The target is a nuclear transport factor 2 family protein from Bacteroidota.

Target sequence: MYNYLVKKLIKKSFGLVNERRFKELLESAVPNVRHSFAGDHSLGGTRNDRGAFQAWLERLSRVMPKLFIKVNHIVVRGWPGNTLAIVRWTATAILENGDPYLNKGTHFITLKWGKVTEIDVYEDTLAVYNGLEKQFKSGIEEAKAPQIIS

Starting binder sequence: SKEEILKLAEQLKKTTDPEERRKIIKEIEKLMKELAKEDDDDPDDDDDDDDDDDLTSEEFAFFEKLFAAFAYL

In silico complex, binder last:
């Protein structure tokens, strides 16, 4: 029952990312949500507020405009007051030069009483770095911009 | 039961003293763990398909009411 609710909320959240509906996504996050994305690249680092997280999502959509994320597996542990969701996903895109992009990773998502409080993303950092390099070479300057940190 | 949990959630909304809030939250936690046992003895079973996991309108309302009682502390 509760675990199914969490899985449904998470699937909806990734759907909102795929649809670029970021304002709706952020309604499920606390104001001081922590978001970390692995790797030393323009999508890396840690944000500690909803506004910076939204800016990060908007960068993601600009540097990888054809990105699609498929949720493959969700594990839920805990209870409504403190829930951990572990999400395994794959991501695909077609880069500006026509090359395919493929990535995979895991989200560790903490929820408390229906709101997301922490997100830690561990993805194939080499894939992201190489993809962003190609996007930069294709004219997307933001692909090498400084990390959005807060 | 769900009704007992919702009564405590309503009490929590009216309670401002931190010590009393902690007591109410602990009781909600106890009852939620008991409710989870009655519903499923293995909530981490990931081999189940999603086709049997629809929430009823009553289940959605229950969680909506419960979450609303928790001002972000």
């Amino acid at each position: 029952m509760y675990n199914y609710l969490v899985k449904k909320l998470i699937k909806k959240s990734f759907g909102l990312v795929n649809e670029r509906r970021f304002k709706e996504l952020l309604e499920s996050a606390v104001p001081n949500v922590r978001h970390s994305f692995a790797g030393d690249h323009s999508l890396g680092g840690t944000r500690n507020d909803r506004g910076a997280f939204q800016a990060w999502l908007e960068r993601l959509s600009r540097v990888m405009p054809k990105l699609f994320i498929k949720v493959n597996h969700i594990v839920v542990r805990g209870w409504p007051g403190n829930t951990l969701a572990i999400v395994r996903w794959t991501a695909t895109a077609i880069l500006e030069n026509g090359d395919p992009y493929l990535n995979k990773g895991t989200h560790f998502i903490t929820l408390k009483w229906g709101k997301v409080t922490e997100i830690d993303v561990y993805e194939d950092t080499l894939a992201v770095y190489n993809g962003l390099e190609k996007q930069f070479k294709s004219g997307i300057e933001e692909a090498k911009a400084p990390q959005i940190i807060s | 039961s769900k009704e007992e949990i919702l009564k405590l959630a309503e009490q929590l909304k009216k309670t401002t003293d931190p010590e009393e809030r902690r007591k109410i939250i602990k009781e909600i936690e106890k009852l939620m763990k008991e409710l989870a046992k009655e519903d499923d003895d293995d909530p981490d079973d990931d081999d189940d398909d999603d086709d049997d996991d629809d929430l009823t309108s009553e289940e959605f309302a229950f969680f909506e009411k419960l979450f609303a009682a928790f001002a972000y502390l």

All structures and outcomes here are computed, so every statement about binding is a prediction, not a measurement.

The first variant makes three replacements in the binder: D to K at position 44, in a long acidic loop, and F to M at position 67 and F to Y at position 70, both in helix 3. The starting design has no reliable placement on the target, so the old residues have no known partners. The variant scores below it and is also unplaced, leaving no contacts to explain the drop.

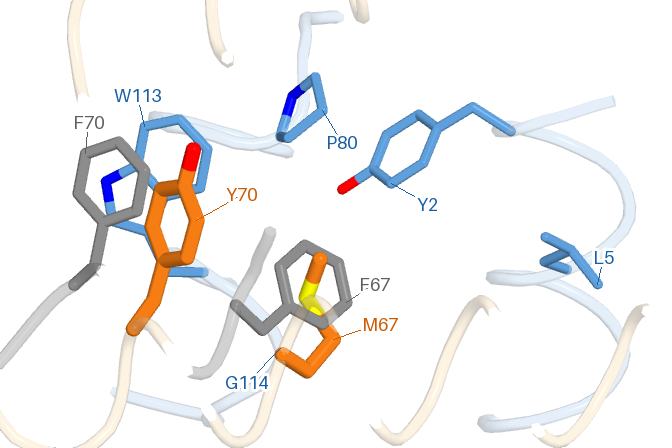
F to M at position 67 and F to Y at position 70, with old side chains in gray, new ones in orange and the target's Y2, L5, P80, W113 and G114 in blue. Here and below, any dashes link polar atoms that lie close in one sampled model; only those that persist from model to model count as bonds in the text.

Next comes F to E at position 70 alone, swapping a ring with no established partner for a negative charge. The modelled interaction gets weaker. The pose stays uncertain, though the result hints that an acid is unwelcome here.

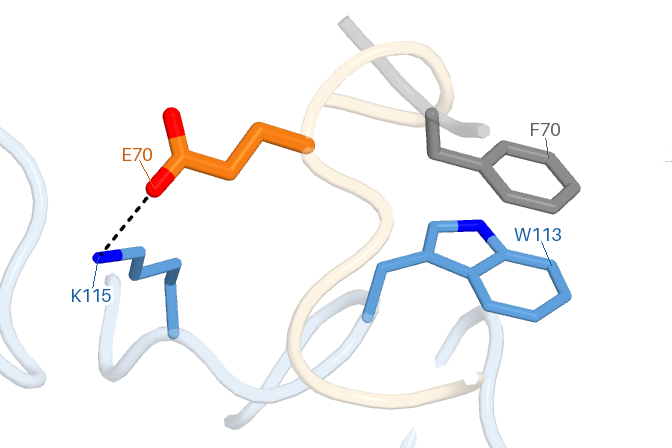
F to E at position 70, with the target's W113 and K115.

In helix 2, K to R at position 33 changes another residue with unknown contacts. The variant scores level with the start. It keeps the positive charge and still finds no dependable pose.

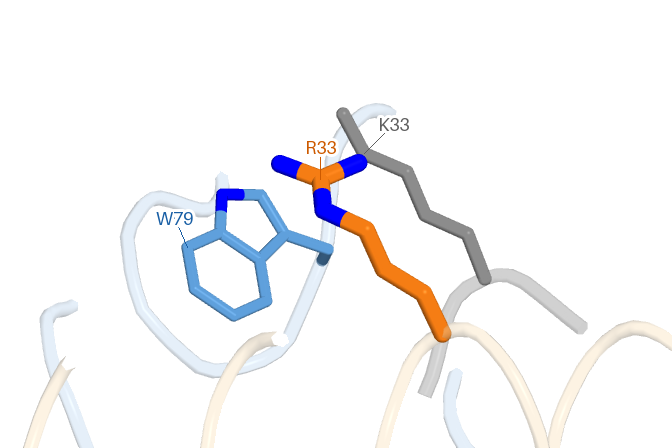
K to R at position 33, with the target's W79.

Still working from the unplaced start, a variant combines M to N at position 32 in helix 2, L to F at position 55 in the loop and F to W at position 70. It scores below the start. With no trustworthy pose, the loss cannot be traced to any one replacement.

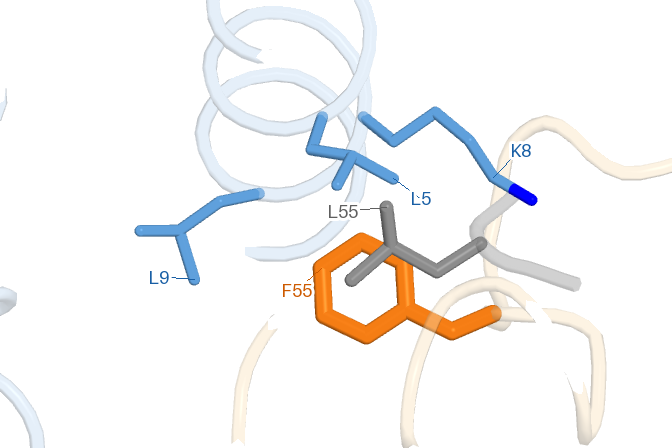
L to F at position 55, with the old binder laid onto the new pose and the target's L5, K8 and L9 drawn.

Another variant takes L to I at position 55, L to V at position 66 in helix 3 and F to M at position 70, again with no prior contacts to go on. The modelled interaction gets stronger, and this becomes the parent sequence, the one later variants build on. The binder now has a credible pose: I55 rests against the target's L5, while V66 and M70 meet its W113. Flexible, nonpolar methionine may fit that tryptophan better than a ring or an acid does, but the three replacements share the credit.

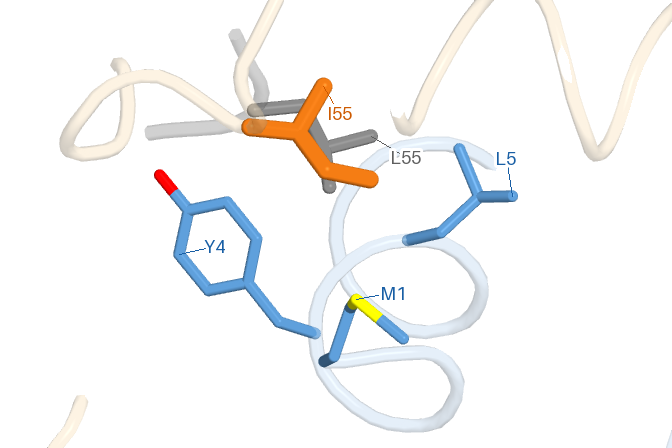
L to I at position 55, with the target's M1, Y4 and L5.

The next set is K to R at position 33, F to Y at position 63 and A to Q at position 71, the latter two in helix 3. K33 lies against the target's W79 and F63 against its M1, Y2 and L5, while A71 has no lasting partner. The variant scores above the parent sequence, and all three are kept. R33 stays on W79, and Y63 retains Y2 and L5 but leaves M1. Q71 reaches the target's W113 and K115 and hydrogen bonds to the W113 backbone. That bond, which alanine's side chain cannot make, is a plausible source of the gain, though it is not tested alone.

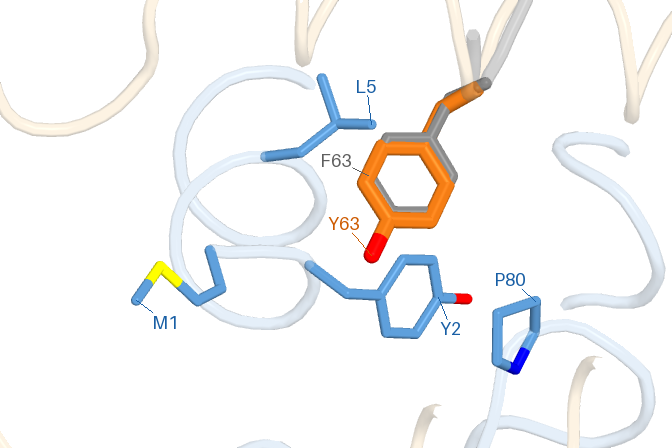
F to Y at position 63, with the target's M1, Y2, L5 and P80.

Back in the loop, D to P at position 54 replaces a residue that only grazes the target's Y4. The predicted interaction holds steady, so the parent sequence stays. P54 sits against the target's M1 and Y4, but binder D45 loses a backbone hydrogen bond with target K7, and binder D46 leaves target H73. These changes may cancel, or may simply matter little.

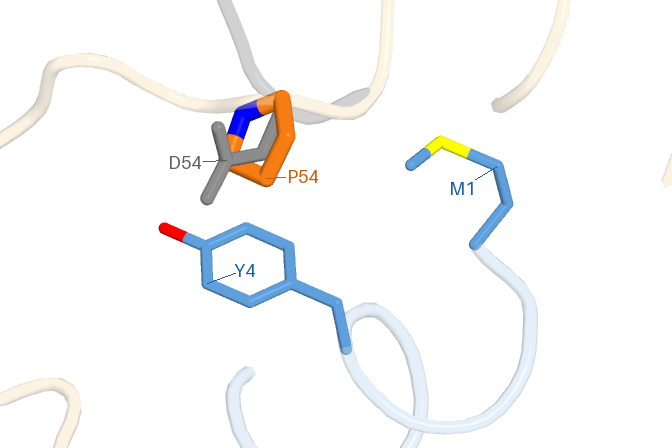
D to P at position 54, with the target's M1 and Y4.

One variant joins E to K at position 29 in helix 2, I to L at position 55 and Q to V at position 71. E29 touches the target's W79, I55 now touches its Y4, and Q71 holds the bond to the W113 backbone. The modelled interaction gets much weaker, and the pose becomes unreliable. Valine's side chain cannot hydrogen bond, but the earlier design with A71 had a pose without that bond, so the charge reversal or the return to leucine may also contribute.

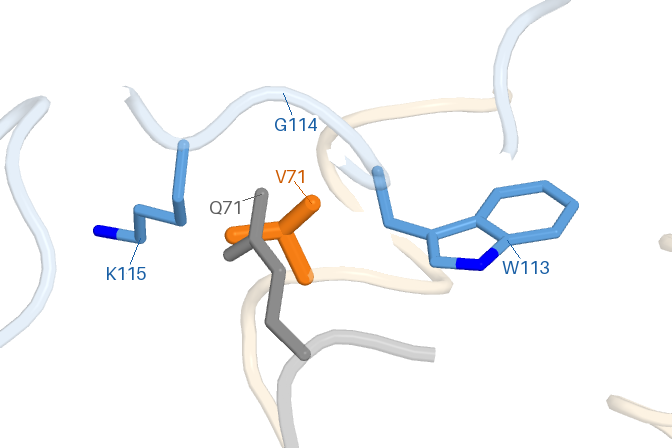
Q to V at position 71, with the target's W113, G114 and K115.

D to P at position 53 alters a loop residue with no consistent target contact. The variant scores about the same as the parent sequence and is set aside. P53 finds no partner either. The binder's D45 and D46 again let go of the target, suggesting that their contacts are dispensable.

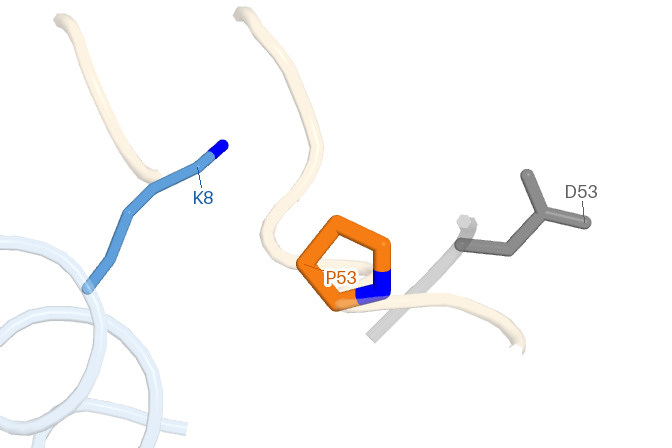
D to P at position 53, with the old binder laid onto the new pose and the target's K8 drawn.

Then come D to P at position 46, D to N at position 51 and E to F at position 64. In the loop, D46 touches the target's H73 and D51 has a backbone hydrogen bond with its Y4; E64, in helix 3, has no regular partner. This variant scores far below the parent sequence and can no longer be placed with confidence. Losing H73 seems an insufficient explanation, since other variants shed that contact harmlessly. A stiffer loop, an exposed ring or the loss of negative charge could each play a part.

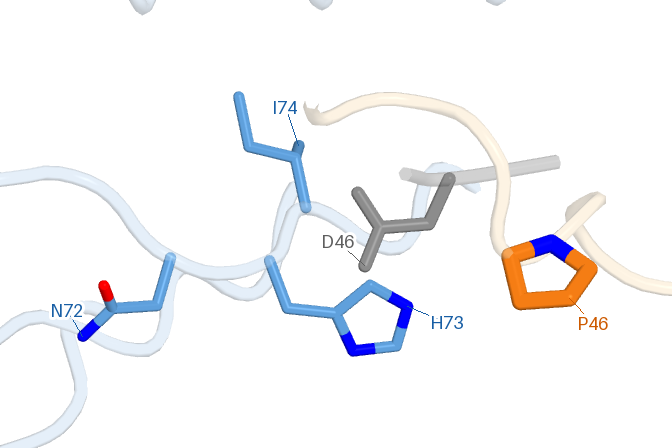
D to P at position 46, with the target's N72, H73 and I74.

F to E at position 60 changes a helix 3 residue that leans on the target's L5. The modelled interaction gets stronger, and E60 enters the parent sequence. It still touches L5 and adds a salt bridge to the target's K8, while the loop contacts of D45 and D46 drop away. Glutamate probably suits this spot because its carbon stem can lie along the leucine while its charged tip reaches the lysine.

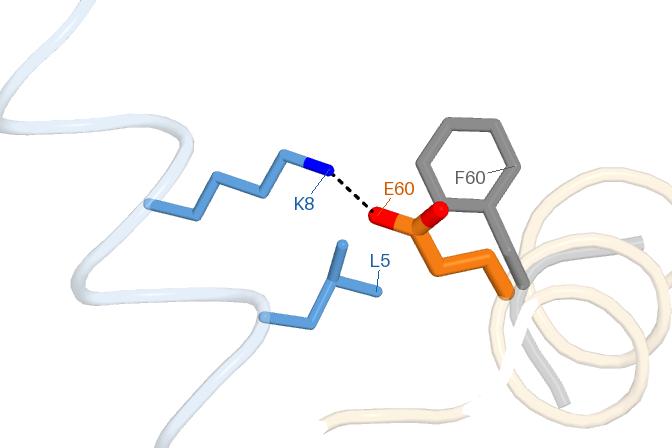
F to E at position 60, with the target's L5 and K8.

F to Y at position 67 adds a hydroxyl to a ring nestled among the target's Y2, L5, W113 and G114. The result scores below the parent sequence. Y67 keeps W113 and G114 but loses Y2 and L5. Elsewhere, binder Y63 picks up target P80, and binder E29 slips off W113. The likely trouble is that this snug, largely nonpolar site accommodates a hydroxyl poorly.

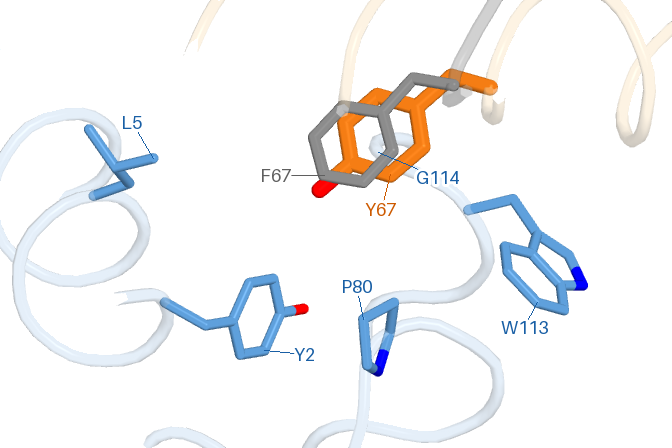
F to Y at position 67, with the target's Y2, L5, P80, W113 and G114.

Q to N at position 71 shortens the side chain that touches the target's W113 and K115 and bonds to the W113 backbone. The variant scores above the parent sequence and takes its place. N71 preserves the hydrogen bond and the K115 contact, though it no longer packs against W113. A shorter amide may make the same bond with less flexibility to give up.

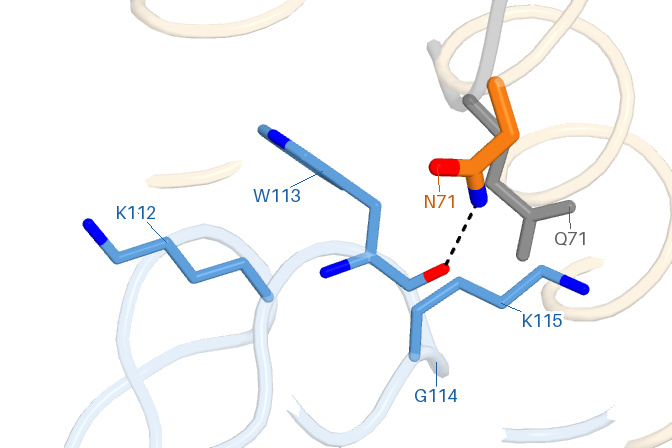
Q to N at position 71, with the target's K112, W113, G114 and K115.

D to G at position 47 removes a loop side chain that has no stable partner. Predicted binding is essentially unchanged, and D47 stays. Glycine makes no lasting contact either, consistent with a position outside the interface.

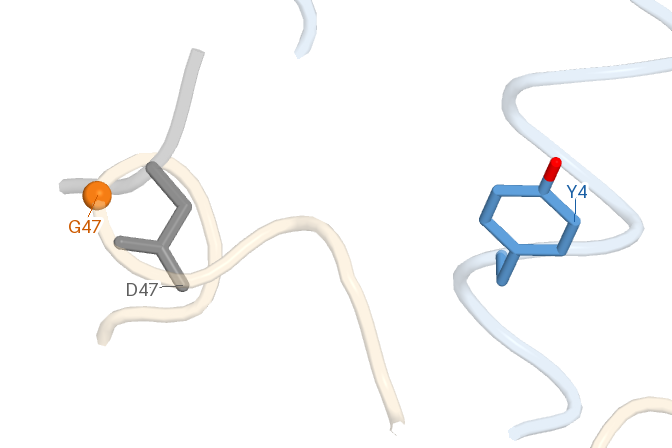
D to G at position 47, with the target's Y4.

D to P at position 53 returns, now alongside E60 and N71, with D53 still free of steady contacts. Again it scores level with the parent sequence and is not kept. P53 remains unengaged, and a new backbone hydrogen bond between binder D50 and target K11 brings no evident benefit.

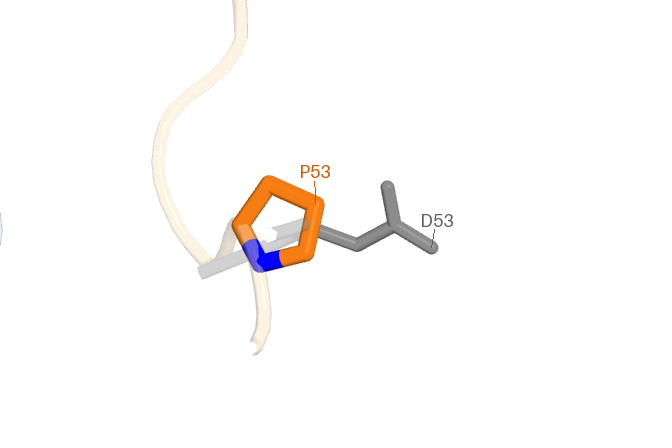
D to P at position 53, with no target residue close enough to be drawn.

Another variant pairs R to A at position 33 with D to N at position 47 and E to L at position 60. R33 lies on the target's W79, D47 is unengaged, and E60 meets the target's L5 and K8. The modelled interaction gets weaker. A33 still touches W79 and N47 brushes Y4, but L60 only skims L5 and cannot pair with K8. In the loop, D45 regains its bond with target K7 and D48 forms a salt bridge with target K11, without making up the difference. The missing K8 bridge is the likeliest cause, given the earlier gain from E60 alone, although trimming R33 may also cost something.

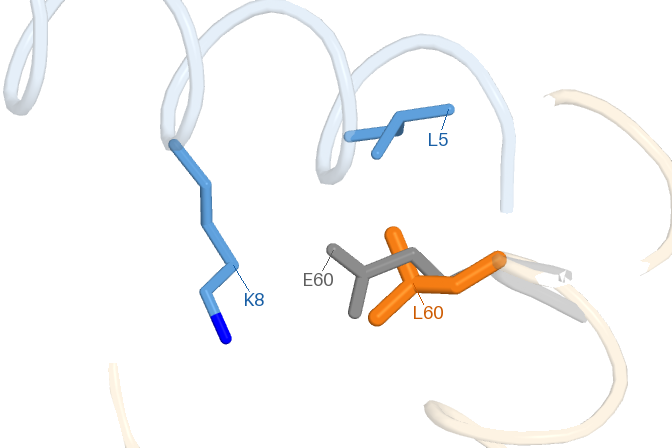
E to L at position 60, with the target's L5 and K8.

D to E at position 39 lengthens a helix 2 residue that lightly touches the target's M1 and Y2. The variant scores on a par with the parent sequence, which is retained. E39 settles against M1, apparently too peripheral a contact to matter.

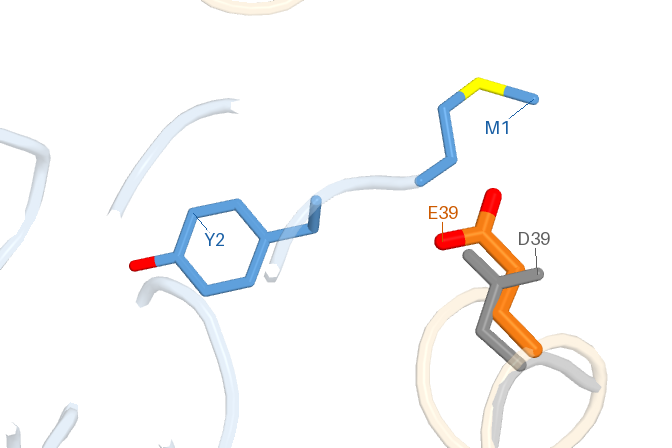
D to E at position 39, with the target's M1 and Y2.

Y to P at position 63 replaces the ring that sits against the target's Y2 and L5. The modelled interaction gets far weaker, and no reliable pose survives. Proline removes the aromatic surface that both phenylalanine and tyrosine offer, and it probably distorts helix 3, which carries much of the interface.

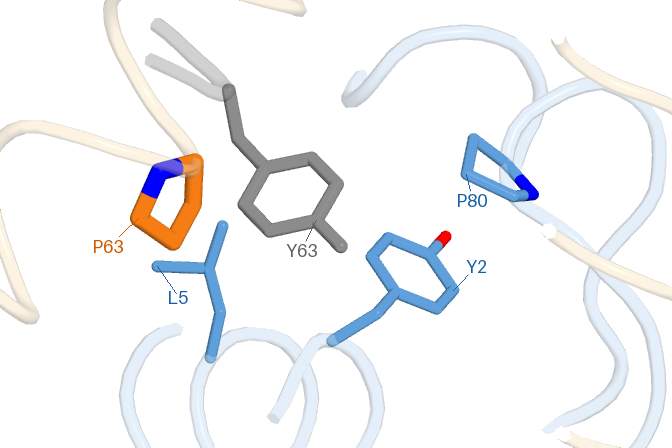
Y to P at position 63, with the variant laid onto the earlier design's pose and the target's Y2, L5 and P80 drawn.

The best design overall is the parent sequence that gained N71. It scores far above the start, has a confidently predicted interface, and carries R33, I55, E60, Y63, V66, M70 and N71.

Final binder sequence: SKEEILKLAEQLKKTTDPEERRKIIKEIEKLMRELAKEDDDDPDDDDDDDDDDDITSEEEAFYEKVFAAMNYL

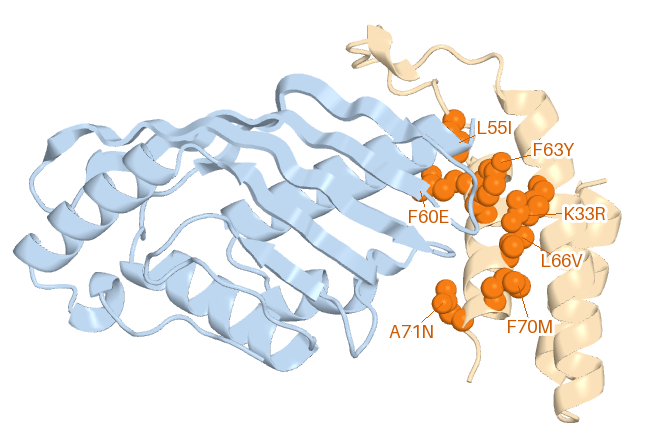
The whole final complex, with the target in pale blue, the binder in pale orange and side chains that differ from the start as orange spheres.

The predictions favor a binder that covers the target's Y2, L5, W79 and W113 with mostly nonpolar surface. Helix 3 does much of this, with an aromatic ring at position 63 against Y2 and L5, phenylalanine at 67 reaching from those residues to W113 and G114, and V66 and M70 on W113. From helix 2, the binder's E29, M32, R33 and A36 cover W79, while the loop's I55 meets L5. At the edges, the predictions favor polar residues with specific partners: glutamate at 60 for the target's K8, and a short amide at 71 for its W113 backbone.

They disfavor proline at 63, a hydroxyl on the ring at 67 and hydrophobic substitutes for the acid at 60, with weaker evidence against an acid or a bulkier ring at 70. Single replacements at binder positions 39, 47, 53 and 54 make little predicted difference, even when they add contacts.